# Substitutions in a nanobody against a Pectinidae leucine-rich repeat protein

The target was leucine-rich repeat-containing protein 40-like isoform X2, from Pectinidae.

Target sequence: MAAEAALVAQRLQEAQENNKIELNMSDNKLSEFPEEMSEMTDIQTLDISKNQFTCLPDVVYQYSKLHRLKLDHNHISDIDVERLIQMSSLQEVDLRGNPLSPEAKCRLQESSIKVLLDRPEEGDS

Starting nanobody, numbered sequentially rather than by an antibody scheme: QVQLVESGGGLVQAGGSLRLSCAASGSILSRSLTGWYRQAPGKQRELVAAIWSSGILGYADSVKGRFTLSRDNAKNTVYLQMNSLKPEDTAVYYCNVLKGGSYWGQGTQVTVSS

Structure prediction before any mutation:
Amino acid sequence: MAAEAALVAQRLQEAQENNKIELNMSDNKLSEFPEEMSEMTDIQTLDISKNQFTCLPDVVYQYSKLHRLKLDHNHISDIDVERLIQMSSLQEVDLRGNPLSPEAKCRLQESSIKVLLDRPEEGDS
Amino acid sequence: QVQLVESGGGLVQAGGSLRLSCAASGSILSRSLTGWYRQAPGKQRELVAAIWSSGILGYADSVKGRFTLSRDNAKNTVYLQMNSLKPEDTAVYYCNVLKGGSYWGQGTQVTVSS
């Protein structure tokens, strides 16, 4: 977050006042979720791609209206797959460019969610 | 309702300095995102500087190296030190706090003469 702290602050302020349903925080070197985002529970589209996350922040599982989640190009290896699959509003997740285990990839592909994953020869093991 | 009161604006010569203060009611600044925005006539309001609840600071490129934001949680006040002021810094400066909602102060005028 430190490298792009001003841009992320402006995007969060704009989301709070104008839309509250779409939030784009991509490409900001984020490694943890700002605690101020815990109050943005009406989000339907969340883009945190191209950051430095190692896990999916717990607050994301609380976004009961989330339809589309972009997580591509992070360092995510730790995802509670069963909890993600049980998010009833979630329709699409982009997880390309993350070091997910083969087991997680397999379980995600068995779900009803549209999941974008690396091709086997690029992202295996 | 949250109340934010800006102060410290005024008229200053180019190259001069001003220090803005934003005093908040209660303890709203703890665990909040606080920012300074500015709006010049005919332009959209733009972010100048922000401080996250964690203490992380962000600055607009146009003010980096000239402006410094600080927070005193005990006094429930955020400060913006503005050095090396330029005529293009002329604007109404607003304090904004995000905590359960978005709250704005009434603004303080900064005028930088050449």

All structures and binding effects here were computed, and would need experiments to confirm them.

1. The first step made S32N, W52F, G101Q and S102R in the starting nanobody, and the takeaway was that predicted binding deteriorated. In the binder's CDR2 loop, W52 had lain against target M1, V8, A9, L12, P34 and E36 and hydrogen-bonded to the backbone of A5. Phenylalanine covered less of this largely nonpolar patch and could not donate that bond. Binder R102 formed a salt bridge with target E17, but binder W104 lost its hydrogen bond there, while N32 and Q101 only grazed the target. The starting design remained the template, the best design so far.

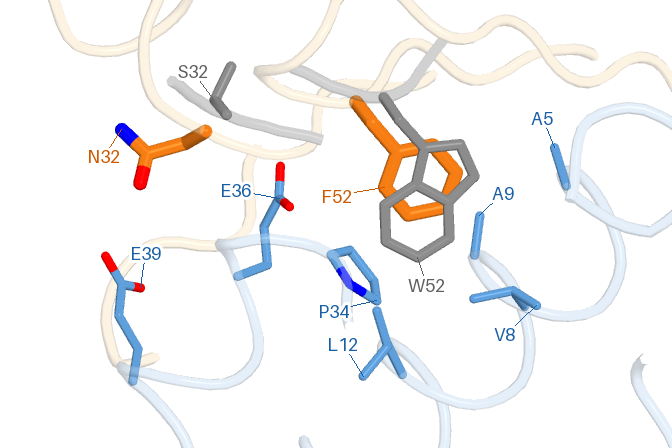
W52F and S32N near target A5, V8, A9, L12, P34, E36 and E39, with old side chains gray, new ones orange and target residues blue. In every panel, a dashed line is a polar contact in that particular model; the text follows the consensus of the predictions, so the two can differ.

2. The W52F, L57I and G58A variant kept about the same predicted affinity. Binder F52 again covered less than tryptophan, reaching only target A5, V8 and A9. However, the new methyl group of binder A58 settled against target A5 and A6, which may have offset the loss. Binder I57 made no lasting contact, and the template was unchanged.

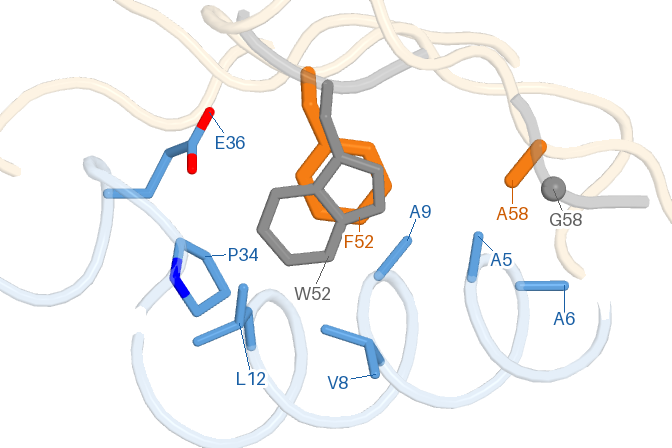
W52F and G58A near target A5, A6, V8, A9 and P34.

3. With S53G, Y59R and S102D, the binder was predicted to hold the target far less firmly. No reliable pose emerged, leaving only the old contacts as clues. Binder S53 had hydrogen-bonded to target E35 and E36, and binder S102 to target E17. Removing one hydroxyl and replacing the other with a negative charge plausibly suited these acidic partners poorly.

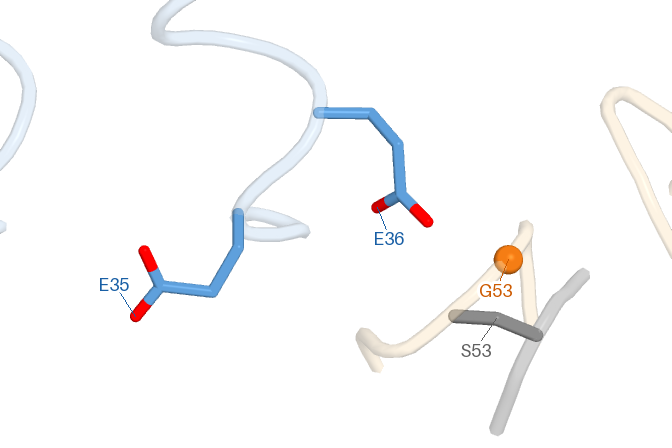
S53G beside target E35 and E36.

4. For S32R, W52V and Y59M, the call was that predicted binding went down. In CDR1, R32 gained a salt bridge with target E39, while binder M59 stayed at the fringe. Binder V52, though, packed only against target A9 and lacked the old hydrogen bond. A small branched side chain probably left too much of the nonpolar patch uncovered for the salt bridge to compensate.

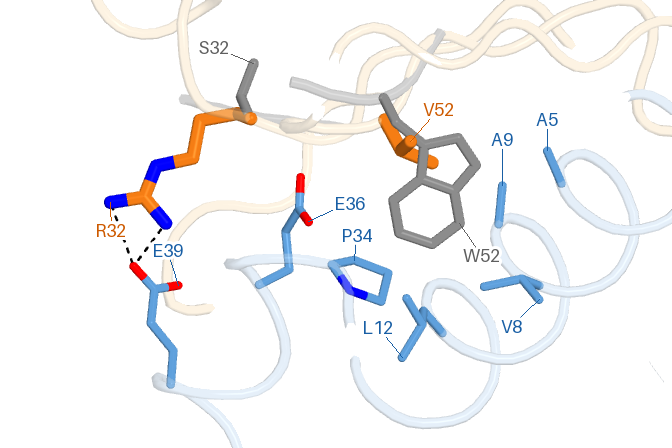
W52V and S32R near target A5, A9, P34, E36 and E39.

5. Together, S32D, I56G and S102R appeared to impair modelled binding severely. The complex could not be placed with confidence, so the new contacts were unknown. Glycine removed the binder side chain that had rested on target M1, and aspartate at binder position 32 may have been repelled by nearby target E36.

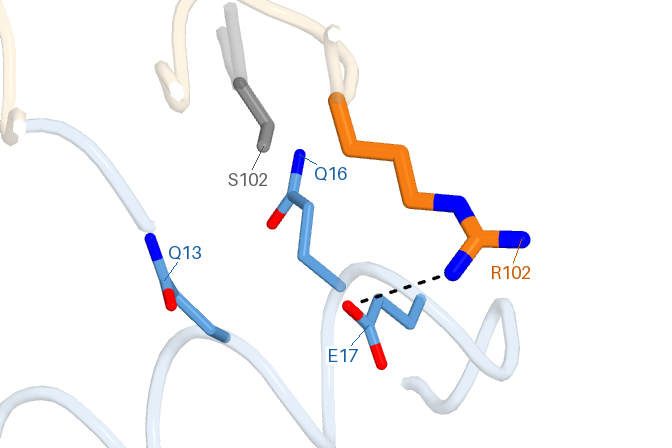
S102R beside target Q13, Q16 and E17.

6. Modelling suggested that, upon R31Y, S53T and S102D, the binder lost much of its affinity, and it offered no trustworthy pose. Binder R31 had made no steady contact, whereas both serines had hydrogen-bonded to target glutamates. As in step 3, an aspartate facing target E17 was a reasonable suspect, although its effect could not be separated from the others.

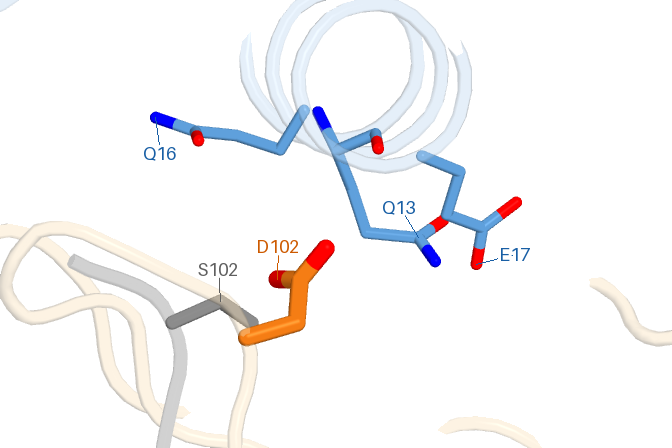
S102D beside target Q13, Q16 and E17.

7. The takeaway for R31V, W52F, S53T and G101E was that predicted binding improved. This time binder F52 spread across target M1, A5, V8, A9, P34 and E36. Binder T53 retained a hydroxyl, kept hydrogen bonding to target E36 and leaned against E35. In CDR3, K99 gained a salt bridge with target E39, and the backbone of binder G100 bonded to target K20. Binder V31 and E101 had little or no contact, so any contribution from them was probably indirect. All four substitutions entered the template.

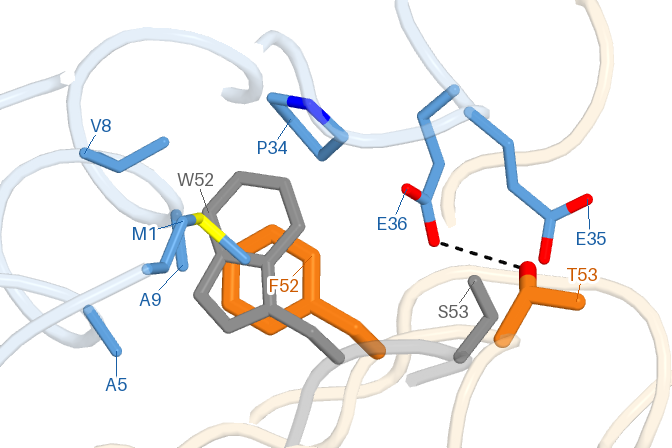
W52F and S53T near target M1, A5, V8, A9, P34, E35 and E36.

8. The L33P, S54F and L98S variant suffered a large loss of predicted affinity, and its position on the target was uncertain. Binder L33 in CDR1 had packed against target A9, L12 and E36, and binder L98 in CDR3 against target L12, Q13 and Q16. Replacing both leucines likely stripped the nonpolar cover from target L12, and proline may also have distorted its loop. Binder S54 had only brushed target E35.

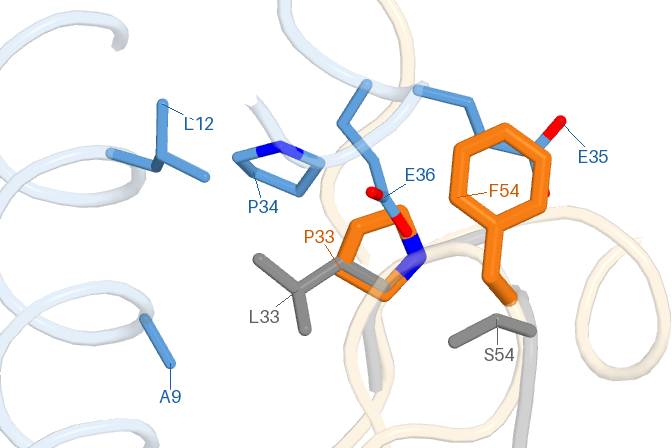
L33P and S54F, laid onto the template's pose, near target A9, L12, P34, E35 and E36.

9. With G58A, G100N, E101Y and S102D, the modelled binder held the target less firmly. Binder D102 found a hydrogen bond to target Q13, but its charge sat close to target E17, which lost its bond to binder W104. Binder N100 kept the backbone bond to target K20 but not to E39, and binder Y101 hardly engaged. These costs apparently outweighed the packing of binder A58 against target A5 and A6.

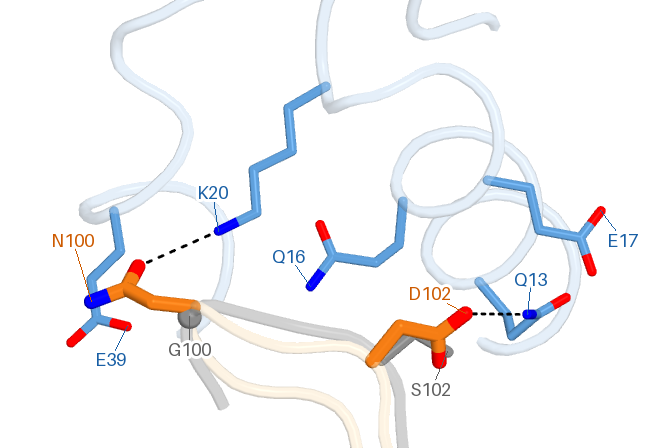
S102D and G100N near target Q13, Q16, E17, K20 and E39.

10. The call for F52L, L57V, L98Q and G100N was that predicted binding fell sharply. Without a ring, binder position 52 no longer reached target M1, A9 or P34. The polar Q98 of the binder stayed against target L12 but let go of Q13 and Q16, and the salt bridge from binder K99 to target E39 disappeared. Binder V57 remained marginal. Thinner packing from both CDR2 and CDR3 was a likely cause.

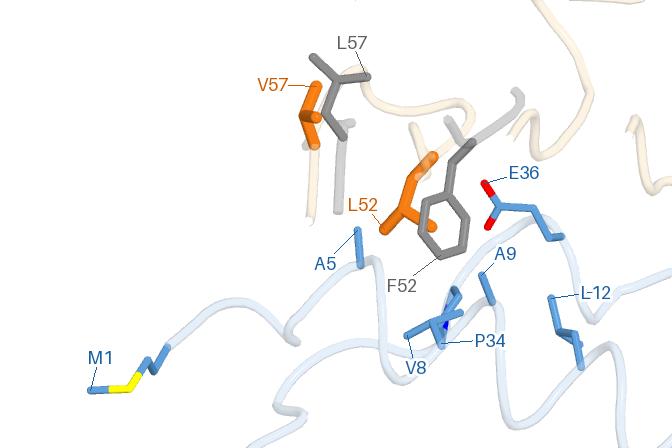
F52L and L57V near target M1, A5, V8, A9, P34 and E36.

11. F52Y, T53S and E101G appeared to improve computed binding. Binder Y52 preserved most of the aromatic packing and added hydrogen bonds to the target backbone at A5 and A9. A ring carrying a polar tip seemed well matched to a helix whose small alanines left the backbone accessible. The other substitutions restored starting residues, with binder S53 still bonded to target E36, so tyrosine could not take sole credit. This became the template, differing from the start by R31V and W52Y.

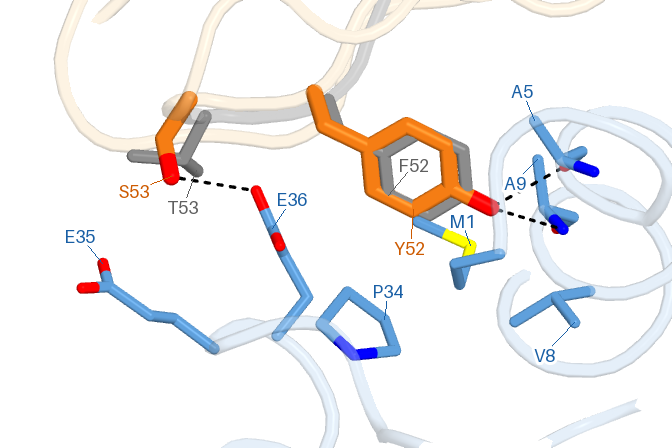
F52Y and T53S near target M1, A5, A9, P34, E35 and E36.

12. Modelling suggested that Y52T, S53F, L98S and S102R cost the binder much of its affinity. No dependable pose was available to explain why. The substitutions did remove the binder's ring over target A5 and P34, its hydroxyl at target E36 and its CDR3 leucine against target L12. Losing these together was probably more than the interface could absorb.

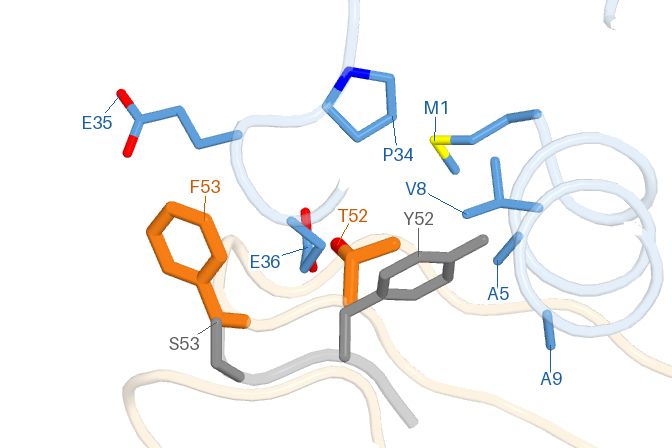
Y52T and S53F near target M1, A5, A9, P34, E35 and E36.

13. For S32R, N96L and K99Y, the takeaway was that predicted binding deteriorated greatly. Binder Y99 gave up the lysine's salt bridge with target E39 and found no stable partner. Binder R32 bridged to that glutamate instead, and binder L96 packed against target Q13, while binder L33 slipped off target L12. A positive charge supplied from CDR1 may have been a poor replacement for one from CDR3, but the contacts did not fully explain so large a drop.

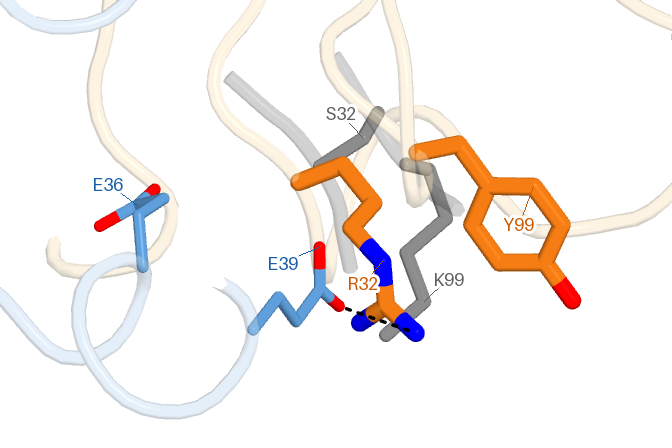
S32R and K99Y beside target E36 and E39.

14. The Y52F, G58A and S102R variant lost predicted affinity. Binder F52 still packed broadly, but without the hydroxyl it made no hydrogen bonds to the backbone of target A5 and A9. Binder R102 lay against target Q16 and E17, losing the serine's hydrogen bond without forming a salt bridge. The missing polar contacts plausibly mattered more than the packing added by binder A58.

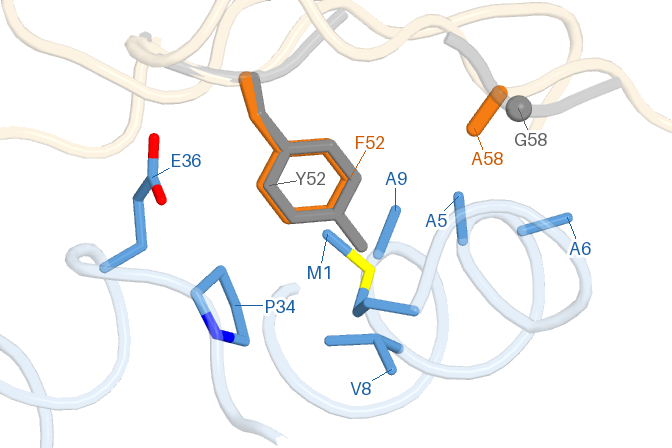
Y52F and G58A near target M1, A5, A6, V8, A9 and P34.

15. With L33E, Y52L, Y59H and G101D, the binder was expected to hold the target much less firmly. Binder E33 lost the leucine's contacts with target A9 and L12 and placed an acid against target E36. Binder L52 lost the tyrosine's hydrogen bonds and its reach to target M1 and P34, while binder H59 remained peripheral. A new salt bridge from binder D101 to target K20 evidently could not make up the difference.

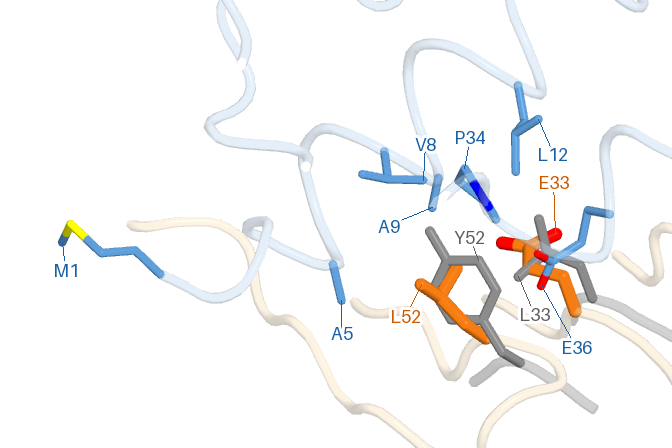
Y52L and L33E near target M1, A5, A9, L12, P34 and E36.

16. The call for Y52A, S53T, L57F and S102Y was that predicted binding dropped steeply, with no convincing placement of the binder. Threonine at binder position 53 had been accommodated in step 7, so suspicion fell more naturally on alanine at 52, which discarded both ring and hydroxyl. The bulky newcomers at binder positions 57 and 102 could also have contributed.

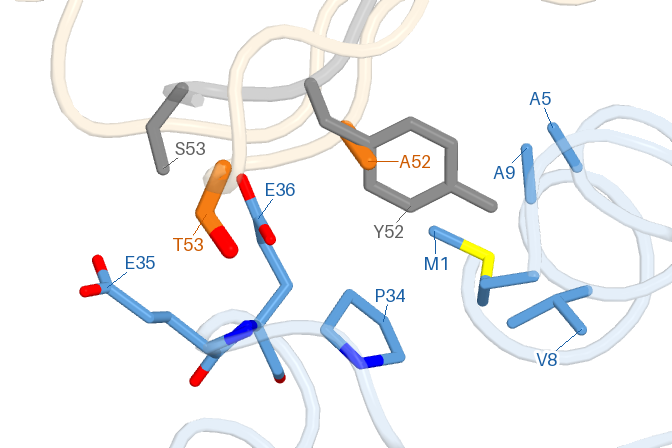
Y52A and S53T, laid onto the template's pose, near target M1, A5, A9, P34, E35 and E36.

17. I56L, K99R and S102P appeared to strengthen modelled binding. Binder L56, branched differently from isoleucine, extended its packing from target M1 to A2 and A5. Binder R99 kept the salt bridge with target E39 and added packing and a backbone hydrogen bond there. Binder P102 traded the serine's hydrogen bond for uncharged contact with target Q16 and E17, and may have stiffened CDR3. Binder S32 and L33 also gained hydrogen bonds to target E39 and E36, respectively, although binder Y52 and L98 shed some packing. All three substitutions joined the template.

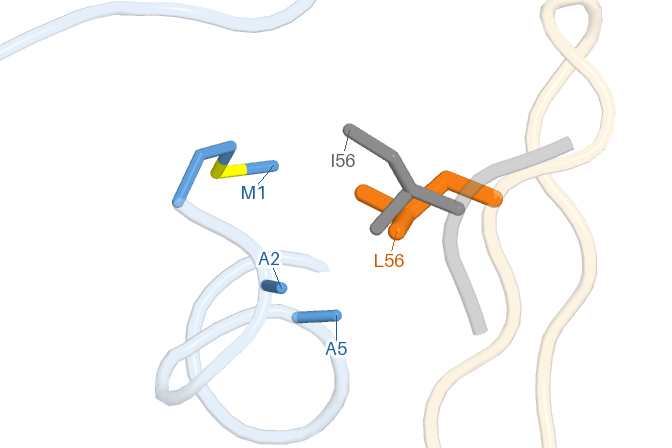
I56L beside target M1, A2 and A5.

18. Modelling suggested that, upon S32P, L33F and Y52V, the binder lost a great deal of affinity, and its pose was left unresolved. Proline removed the binder serine that had bonded to target E39, and phenylalanine may have crowded the leucine's space beside target A9 and L12. Valine at binder position 52 had already covered little of the target in step 4.

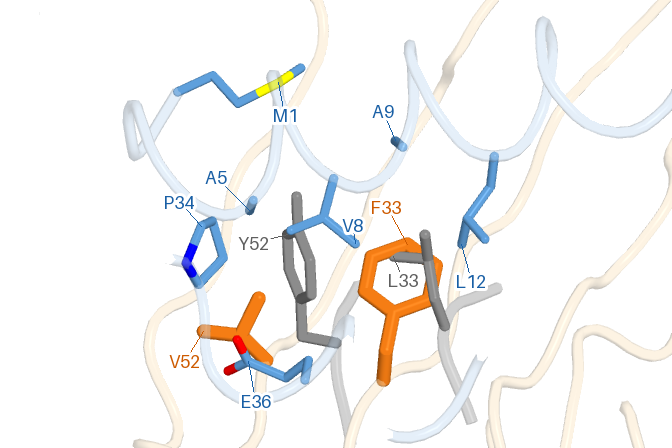
Y52V and L33F near target M1, A5, A9, L12, P34 and E36.

The best design overall was the template from step 17. It carried R31V, W52Y, I56L, K99R and S102P, had a confidently modelled interface, and was predicted to bind far better than the start.

Final sequence: QVQLVESGGGLVQAGGSLRLSCAASGSILSVSLTGWYRQAPGKQRELVAAIYSSGLLGYADSVKGRFTLSRDNAKNTVYLQMNSLKPEDTAVYYCNVLRGGPYWGQGTQVTVSS

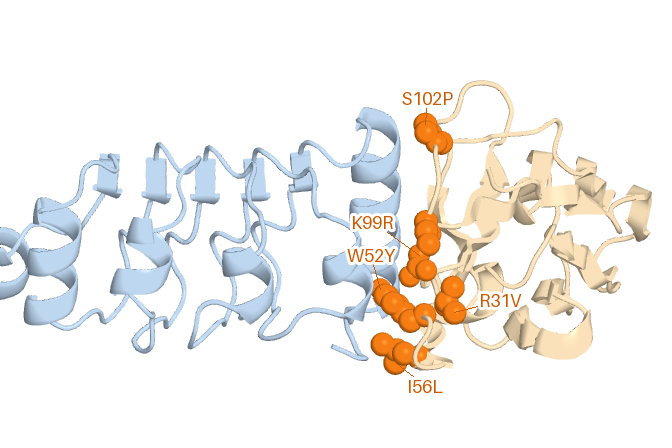
The whole final complex, with the target pale blue, the binder pale orange and side chains that differ from the start as orange spheres.

Against this target, the predictions favored nonpolar cover for the first helix, combined with hydrogen bonds and a well-placed positive charge for the nearby glutamates. At binder position 52 they favored an aromatic ring, preferably tyrosine, which packed against target M1, A5, P34 and E36 while bonding to the helix backbone. Leucines at binder positions 33, 47, 56 and 98 extended that cover, and the binder's framework residues Y37 and W104 lay against target Q13, with the tryptophan also bonding to target E17.

On the polar side, the predictions favored serine or threonine at binder position 53 for target E36, and arginine or lysine at 99, supported by serine at 32, for target E39. In the best design, binder residues 96 to 98 and the glycines at 100 and 101 hydrogen-bonded to target Q16, mostly through backbone atoms, with a compact, uncharged proline following at 102.

The predictions disfavored variants with a nonaromatic residue at binder position 52, a replacement for leucine at 33 or 98, no hydroxyl at 53, no positive charge at 99, or either charge at 102. Because substitutions always came in groups, each of these preferences remained an inference.